Interviewer: This site on a polyketide cyclase/dehydrase mixes acidic and basic side chains with nonpolar patches, so a binder has to bury greasy surface without stranding a charge. We start from an antibody Fv.

The target sequence is: MPHVVKSTIIDAPTGMVWEVLRDFNGHDRWHPAVATSAIERSQTSDKIGCVRRFRLKDGSELREQLLALSDLEQSFSYCLLDTPIQLFNYVAHVRLLPVTDGDRTFWHWESRFTTRPEQSEALARMVAEDIYQAGFEAIRSHLKQAA

The starting Fv is: VH: EVQLVESGGGLIQPGGSLRLSCVVSGFTYSVLWMSWIRQAPGKGLEWVSVINLFGKIHYADSVKGRFTISRDSSQNTLYLQMNSLRAEDTAVYYCAREYRPGQAWGQGTLVTVSS VL: DIQMTQSPSPLSASVGDRVTITCQASQDISNQLNWYQQKPGKAPKLLIHDSSNIAAGVPSRFSGSGSGTDFTFTISSLQPEDIATYYCQQDVMLPYTFGGGTKVEIK

This is the structural model for those sequences.
Amino acid sequence: MPHVVKSTIIDAPTGMVWEVLRDFNGHDRWHPAVATSAIERSQTSDKIGCVRRFRLKDGSELREQLLALSDLEQSFSYCLLDTPIQLFNYVAHVRLLPVTDGDRTFWHWESRFTTRPEQSEALARMVAEDIYQAGFEAIRSHLKQAA
Amino acid sequence: EVQLVESGGGLIQPGGSLRLSCVVSGFTYSVLWMSWIRQAPGKGLEWVSVINLFGKIHYADSVKGRFTISRDSSQNTLYLQMNSLRAEDTAVYYCAREYRPGQAWGQGTLVTVSS
Amino acid sequence: DIQMTQSPSPLSASVGDRVTITCQASQDISNQLNWYQQKPGKAPKLLIHDSSNIAAGVPSRFSGSGSGTDFTFTISSLQPEDIATYYCQQDVMLPYTFGGGTKVEIK
Repeated sequence: MPHVVKSTIIDAPTGMVWEVLRDFNGHDRWHPAVATSAIERSQTSDKIGCVRRFRLKDGSELREQLLALSDLEQSFSYCLLDTPIQLFNYVAHVRLLPVTDGDRTFWHWESRFTTRPEQSEALARMVAEDIYQAGFEAIRSHLKQAA
Repeated sequence: EVQLVESGGGLIQPGGSLRLSCVVSGFTYSVLWMSWIRQAPGKGLEWVSVINLFGKIHYADSVKGRFTISRDSSQNTLYLQMNSLRAEDTAVYYCAREYRPGQAWGQGTLVTVSS
Repeated sequence: DIQMTQSPSPLSASVGDRVTITCQASQDISNQLNWYQQKPGKAPKLLIHDSSNIAAGVPSRFSGSGSGTDFTFTISSLQPEDIATYYCQQDVMLPYTFGGGTKVEIK
């Protein structure tokens, strides 16, 4: 059962980073691979159990469900519902912590999921590098433009 | 920093075959969400093929059935198998990593299809 | 297919000038337009993505704007190293398509 953990330091205050990340329907504004996103059934993007339906630039569609959101802890959790890949029982957690030295943000992103045995290493690498690391790069770029 | 290096270009007769390689190096070991783009001498850019984050593949109509994109994740290499080559396939072929900040293109490899 | 029309096709300007390039899409592409710079003998380089977002490491003199069908790319103060051909590209639907390019020269 793969367990992927990625973490990084973002050169920005946690409040600034959290305002971007807490919007479950906001990733089409900062992630360059996401074309459009909407919350199903007109629910708000902070309602626990809401589902974001989004389309990537190649037309692929995904659905993800918000499982938990805490502004106090600056954390949220989500799962995959529909995906074109063989990631089963995918649950992910995002958490921010302040780094007071320099007023920066520690960002922890992890998930657990199951795969077909022969795909385990490749899919874990894809989650770590093409989703999580790419997300860190995207947020840095997004915040640079807002400054 | 991500770097991409294409190879496998050359001179080939119409109807021939070539396999292009794109070796990816840097902080990433992934060859997903990558494209082949070509540029005929003195002309503009033309998209050829893409492999997305999930390994889904798309081709331009002009190359469907003749070109095949593939990858070897253990060697961080993207391939373009080009069969039944035509004169209009003559171009510099670039590989590019898409949809990431600071995305990179290789320097290209020239394919010349001429009798 | 979505056709992309750039203007002006060649452009001459002096160092320090404000340079403006426009790109028109044959149908609504929302904000899904990218700008590339290609220097002679080199690969293209992404400057702007999603109409107005400056790519990592790109100087702030480059900017973009627009949505729908009409888009603008601007160099606020032309520098000698900005001599290149600039391409717009839509990525709202396959096949991804590029404009014909705008060659920028120093007069």

Designer: Every structure and binding outcome here is a computational prediction, and none comes from an assay. Binder residues carry H: or L: for the heavy or light chain, while target residues have no prefix. Numbering is sequential along each chain. Each variant is built on, and compared with, the best design so far, which we call the template.

Interviewer: L:Y96Q replaces a CDR-L3 tyrosine that hydrogen-bonds to the Lys57 backbone. Is it correct to say it outperforms the template?

Designer: No, it is predicted to underperform badly. No reliable binding arrangement emerges, perhaps because the shorter glutamine cannot reach that backbone.

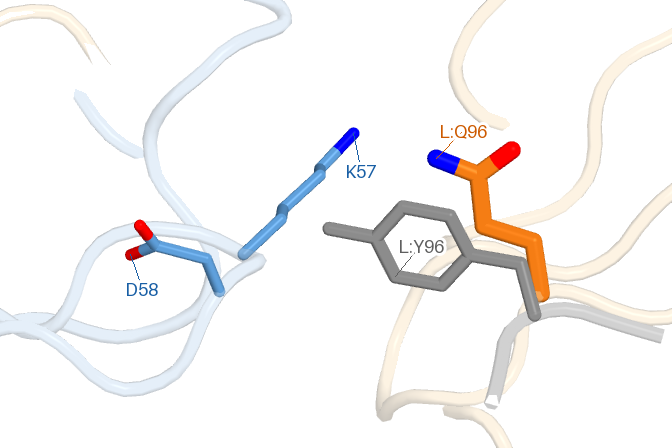
L:Y96Q is shown near Lys57 and Asp58, with the old side chain gray, the new one orange and target residues blue. In every panel, a dashed line is a polar contact in that particular model; a bond that most other predictions lack is treated as absent in the text.

Interviewer: In CDR-H3, H:Arg100 forms a salt bridge with Asp130, hydrogen-bonds to the Glu129 backbone and touches Ala134. What's the verdict on H:R100P?

Designer: Unfavorable, with much weaker predicted binding and no dependable placement. Proline has neither charge nor a hydrogen-bond donor, which probably suits this acidic helix poorly.

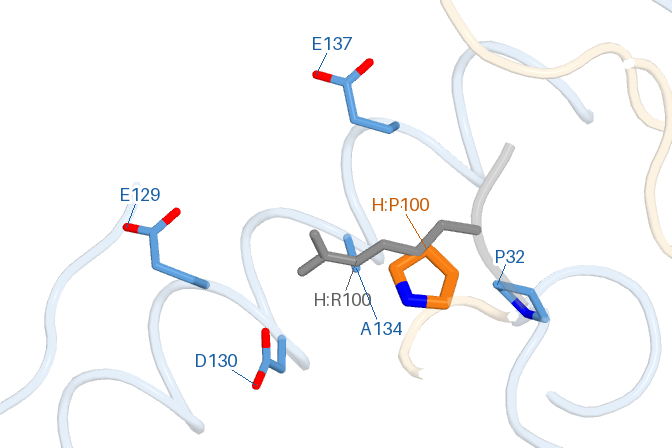
H:R100P is shown with Glu129, Asp130, Ala134 and Glu137.

Interviewer: Rate H:L53F+L:V92D. In CDR-H2, H:Leu53 lies against Met126, Asp130 and Ile131, while L:Val92 in CDR-L3 grazes Lys57.

Designer: Beneficial, most likely, and on that prediction it becomes the template. H:Phe53 rests on Met126 and Asp130, and L:Asp92 gains a salt bridge and a backbone hydrogen bond with Arg55. Either the larger nonpolar surface or the charge pair could help, but their effects cannot be separated.

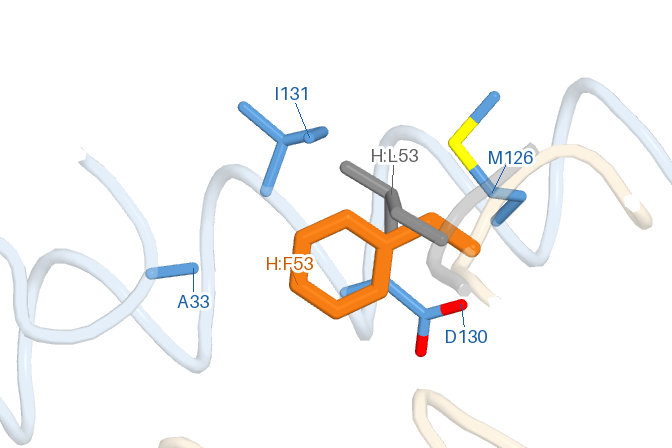
H:L53F is shown with Met126, Asp130 and Ile131.

Interviewer: H:His58 in CDR-H2 touches the target's Asp58 and hydrogen-bonds to it. True or false: H:H58R would outperform the template.

Designer: False, it is predicted to do far worse, with no trustworthy fit. Arginine complements aspartate in charge, but may be too long for the space histidine occupies.

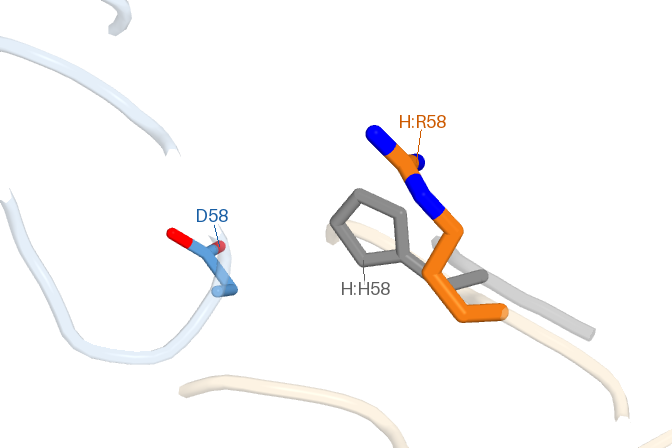
H:H58R is shown beside the target's Asp58.

Interviewer: Does H:E98L+L:Q32H do anything to binding? H:Glu98 in CDR-H3 lacks a persistent target contact, and L:Gln32 in CDR-L1 touches Ala35 and hydrogen-bonds to Lys57.

Designer: Yes, it strengthens predicted binding, and both mutations carry forward. L:His32 lies against Ala35 and Lys57, while H:Leu98 still has no regular partner. The Fv shifts, bringing CDR-H1 onto Ala122 and Met126 but taking H:Trp33 off Ala33 and Leu56. These traded contacts don't clearly explain the gain.

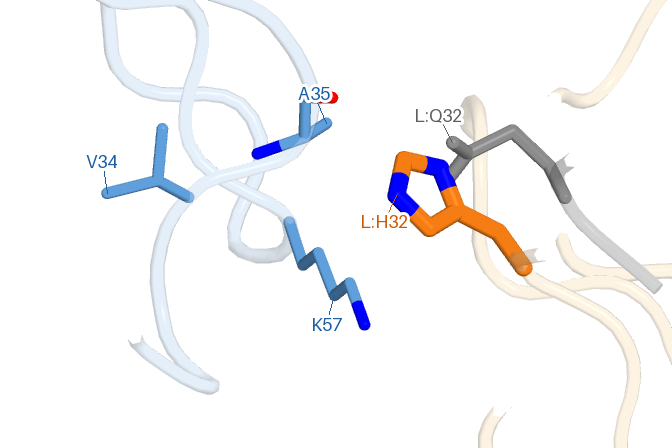
L:Q32H is shown with Val34, Ala35 and Lys57.

Interviewer: H:Trp33 in CDR-H1 now touches Lys57 and Asp58. H:Phe54 in CDR-H2 meets Pro84 and Met126, with a backbone hydrogen bond to Gln86. Is it correct that H:W33D+H:F54I outperforms the template?

Designer: No, predicted binding falls sharply, and the complex has no settled geometry. Two aromatic surfaces disappear, and the new aspartate may repel Asp58, though neither mutation is tested alone.

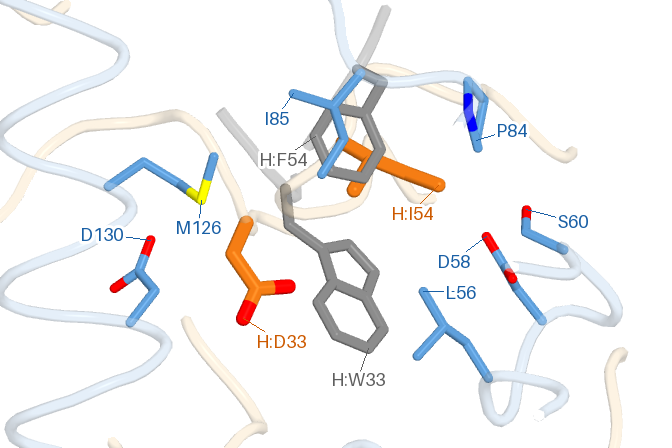
H:W33D+H:F54I is shown with Leu56, Asp58, Pro84 and Met126.

Interviewer: In this template, H:Arg100 only brushes Pro32. What's the verdict on H:R100P here?

Designer: Unfavorable, with weaker computed binding. The Fv shifts and proline nestles against His31, Pro32 and Ala134. The penalty is milder than before, plausibly because this arginine has no salt bridge to lose.

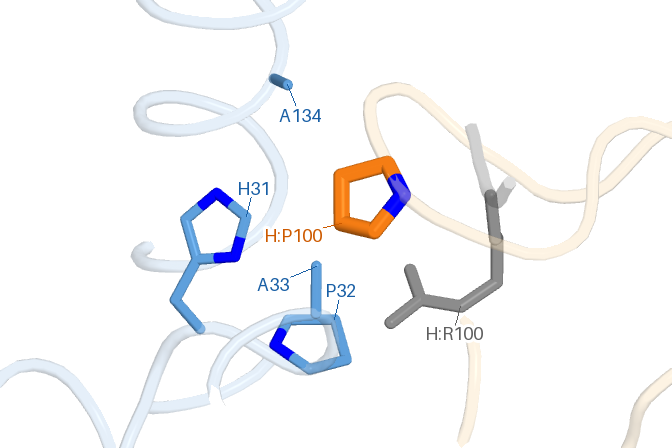
H:R100P is shown with His31, Pro32 and Ala134.

Interviewer: Rate H:F54Y+L:D91E. H:Phe54 still contacts Pro84, Met126 and Gln86, and L:Asp91 in CDR-L3 forms a salt bridge with Lys57.

Designer: Harmful, most likely, going by the prediction. H:Tyr54 hydrogen-bonds to Asp58 and Ser60 and touches Pro84 and Ile85, while L:Glu91 keeps the bridge. However, CDR-H1 loses contacts with Ala122 and Met126. The new hydrogen bonds may not repay that loss and the cost of stripping water from a hydroxyl.

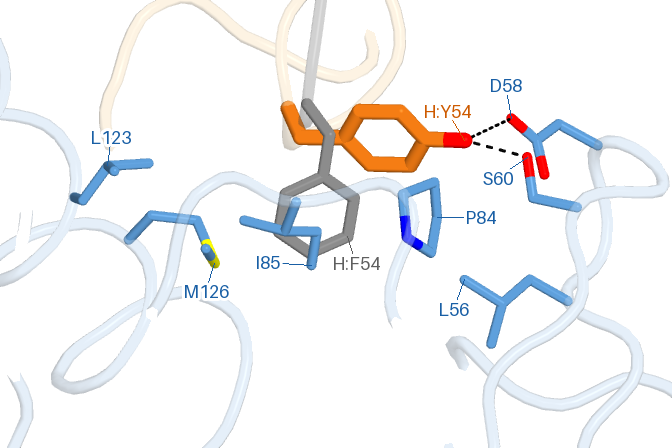
H:F54Y is shown with Asp58, Ser60, Pro84 and Ile85.

Interviewer: H:Ser30 in CDR-H1 touches Met126 and hydrogen-bonds to Asp130, while L:Ser52 in CDR-L2 skims Gln145. True or false: H:S30V+L:S52D would outperform the template.

Designer: False, it is expected to underperform. H:Val30 meets Arg125 instead, and L:Asp52 remains marginal to Gln145. Losing the serine's bond to Asp130 is a plausible cause, although the added negative charge could also matter.

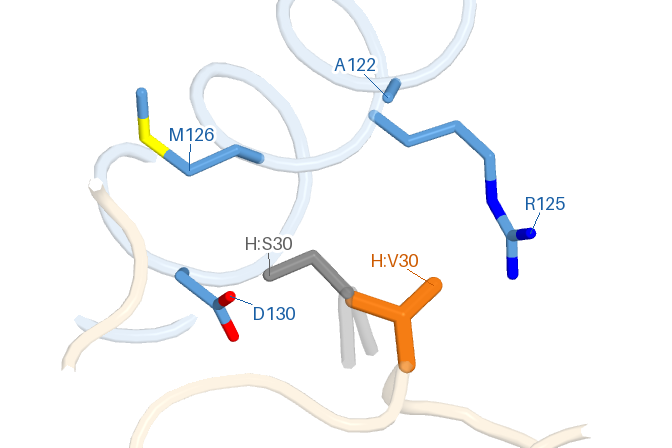
H:S30V is shown with Arg125, Met126 and Asp130.

Interviewer: H:Asn52 in CDR-H2 sits against Asp58 and hydrogen-bonds to Ser60. Does H:N52Q do anything at all?

Designer: Yes, it greatly weakens predicted binding and leaves the Fv's position uncertain. The amide is retained, so one extra methylene probably misplaces it or crowds this target loop.

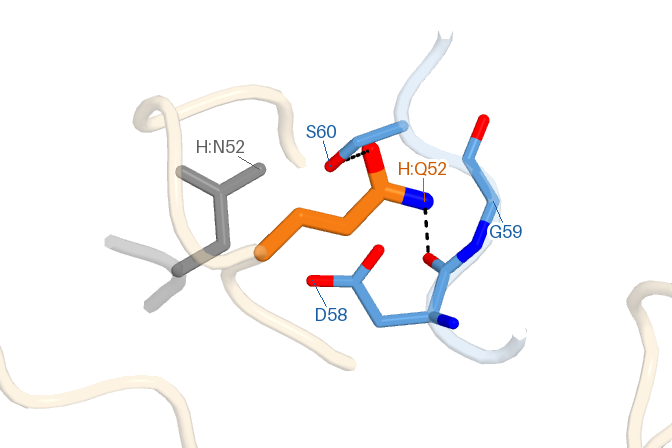
H:N52Q is shown with Asp58, Gly59 and Ser60.

Interviewer: H:Val31 in CDR-H1 makes no lasting target contact. Is it correct to say H:V31K outperforms the template?

Designer: Yes, it is predicted to, and it becomes the template. H:Lys31 makes a backbone hydrogen bond to Asp130. As the Fv shifts, H:Trp33 regains Ala33 and Leu56 and H:His58 hydrogen-bonds to Asp58, though H:Leu32 leaves Ala122 and Met126. Lysine forms no salt bridge, so the benefit may come from repositioning or longer-range attraction to the acidic helix.

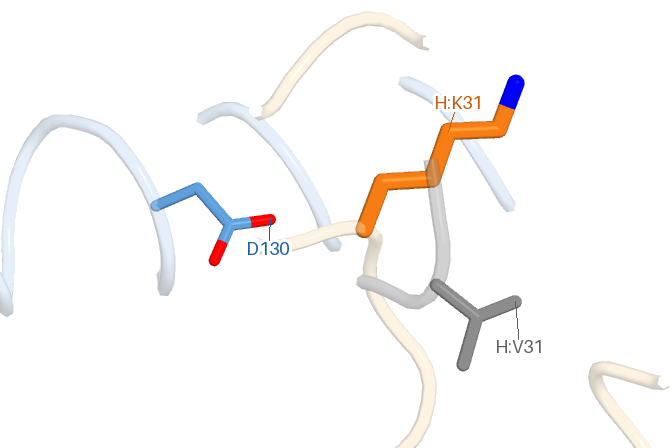
H:V31K is shown beside Asp130.

Interviewer: H:Pro101 in CDR-H3 rests against Glu137 and Ser141. What's the verdict on H:P101E?

Designer: Unfavorable, as modelled binding weakens. Glutamate hydrogen-bonds to Ser141, but H:Tyr99 and L:His32 lose their packing against Lys57. An acid near Glu137 probably meets repulsion, and removing proline may loosen the loop.

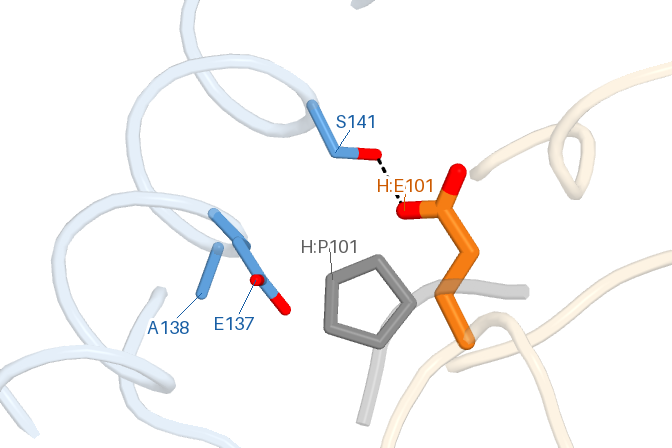
H:P101E is shown with Glu137, Ala138 and Ser141.

Interviewer: Rate H:R100P+L:N53R. H:Arg100 now forms salt bridges with Asp130 and Glu137 and touches Ala134. L:Asn53 in CDR-L2 lies against Gln145.

Designer: Very harmful, the prediction suggests. Proline meets His31, Pro32 and Ala134, while L:Arg53 keeps Gln145 and hydrogen-bonds to the Arg29 backbone. The lost salt bridges probably outweigh these additions, though this pair alone cannot assign the blame.

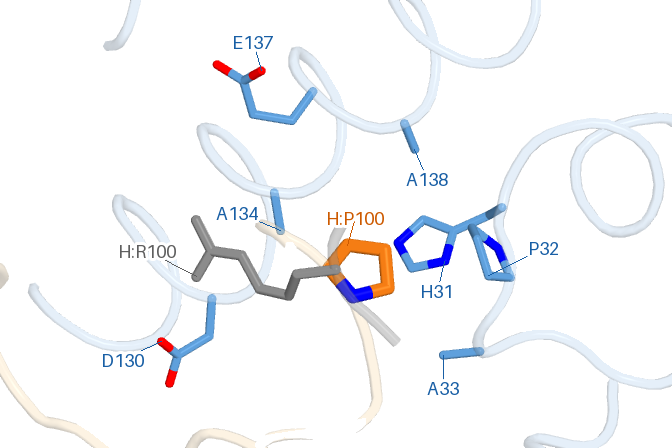
H:R100P is shown with His31, Pro32, Asp130 and Glu137.

Interviewer: H:Trp33 spans Ala33, Leu56, Lys57 and Asp58, and H:Phe53 covers Ile85, Met126, Asp130 and Ile131. True or false: H:W33N+H:F53I would outperform the template.

Designer: False, predicted binding is far weaker, and no convincing complex forms. The smaller side chains presumably cannot fill the space of the rings, though their separate costs are unknown.

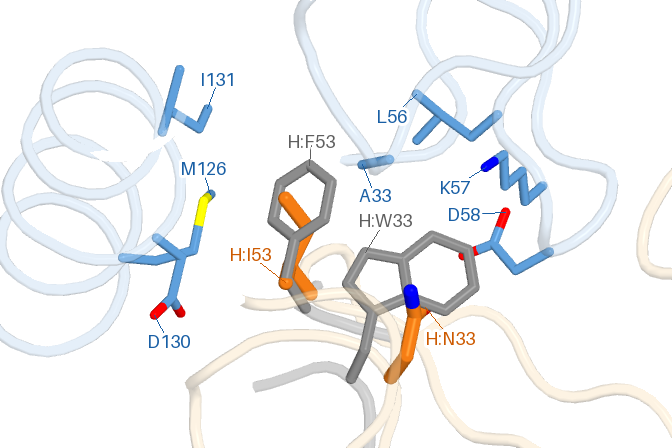
H:W33N+H:F53I is shown with Leu56, Lys57, Met126 and Ile131.

Interviewer: H:Tyr29 in CDR-H1 leans on Arg125, and H:Asn52 touches and hydrogen-bonds to Asp58. Does H:Y29S+H:N52T do anything to binding?

Designer: Yes, it is predicted to weaken it. H:Ser29 touches Glu129 instead, and H:Thr52 preserves the Asp58 contacts. Yet H:Trp33 loses Ala33 and Leu56, and H:His58 loses its hydrogen bond to Asp58, so the cost may lie in disturbed neighbours.

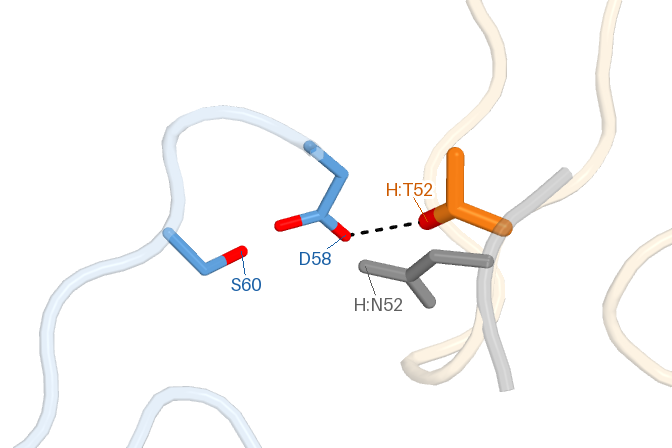
H:N52T is shown with Asp58 and Ser60.

Interviewer: H:Y29Q+L:Y96D replaces the tyrosines contacting Arg125 and the Lys57 backbone, respectively. Is it correct that it outperforms the template?

Designer: No, it is predicted to fall far short. H:Gln29 retains Arg125 and adds Ala122, but L:Asp96 has no stable hold on the target. Together with L:Y96Q, this suggests that the light-chain tyrosine's reach and bulk matter.

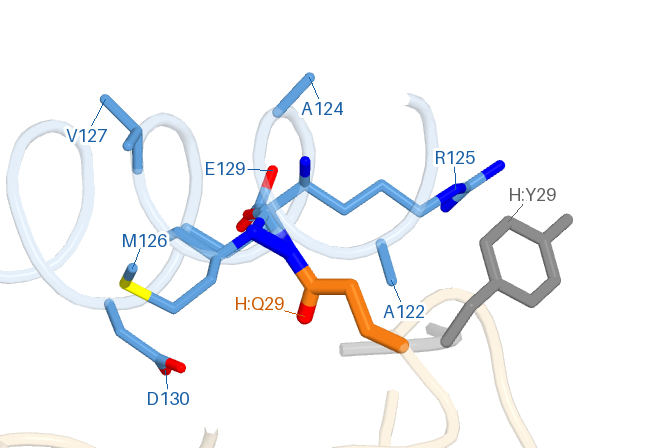
H:Y29Q is shown with Ala122, Arg125 and Glu129.

Interviewer: What's the verdict on H:R100P alone in this template, where arginine pairs with Asp130 and Glu137 and touches Ala134?

Designer: Unfavorable, with far weaker predicted binding. Proline touches His31 and Ala134 but cannot replace the salt bridges, which likely explains the drop. The large loss therefore occurs even without L:N53R.

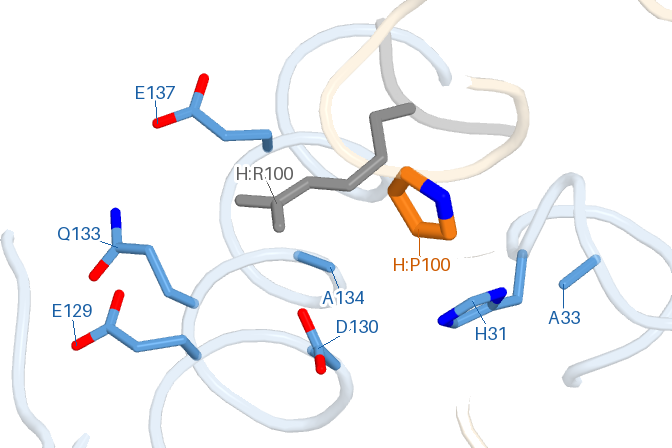
H:R100P is shown with His31, Asp130, Ala134 and Glu137.

Interviewer: Which design comes out best overall?

Designer: The one carrying H:V31K+H:L53F+H:E98L+L:Q32H+L:V92D. It is predicted to bind far better than the start, with a confidently modelled interface.

Its sequence is: VH: EVQLVESGGGLIQPGGSLRLSCVVSGFTYSKLWMSWIRQAPGKGLEWVSVINFFGKIHYADSVKGRFTISRDSSQNTLYLQMNSLRAEDTAVYYCARLYRPGQAWGQGTLVTVSS VL: DIQMTQSPSPLSASVGDRVTITCQASQDISNHLNWYQQKPGKAPKLLIHDSSNIAAGVPSRFSGSGSGTDFTFTISSLQPEDIATYYCQQDDMLPYTFGGGTKVEIK

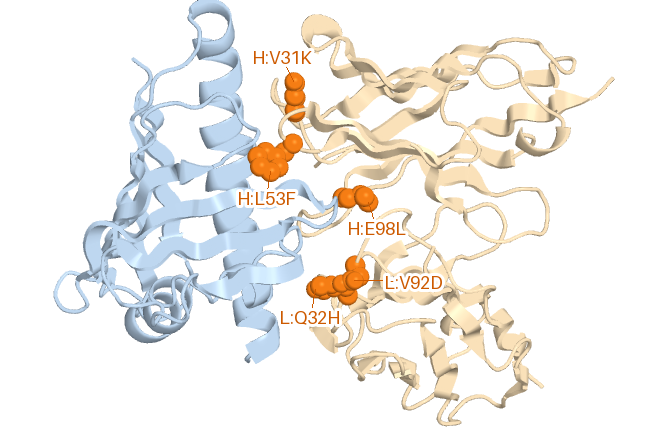
The whole final complex is shown with the target pale blue, the binder pale orange and side chains that differ from the start as orange spheres.

Interviewer: So what does this target want from a binder?

Designer: The predictions favor matching each charged region separately. The acidic helix takes H:Arg100 against Asp130 and Glu137, supported by hydrogen bonds from H:Ser30 and the H:Lys31 backbone. The basic stretch takes acids, with L:Asp50 and L:Asp91 at Lys57 and L:Asp92 at Arg55.

Around Lys57 and Asp58, they favor polar groups of just the right reach: L:Tyr96, H:Asn52 and H:His58. For packing, they favor aromatic rings, with H:Trp33 over Ala33 and Leu56, and H:Phe53 and H:Phe54 across the patch formed by Pro84, Ile85, Met126 and Ile131.

They argue against proline at H:100, glutamate at H:101, longer side chains at H:52 or H:58, and shorter polar ones at L:96. Shrinking the heavy-chain aromatics also looks costly, though that evidence comes from paired mutations. A new hydrogen bond does not ensure better predicted binding when the surrounding fit is disturbed.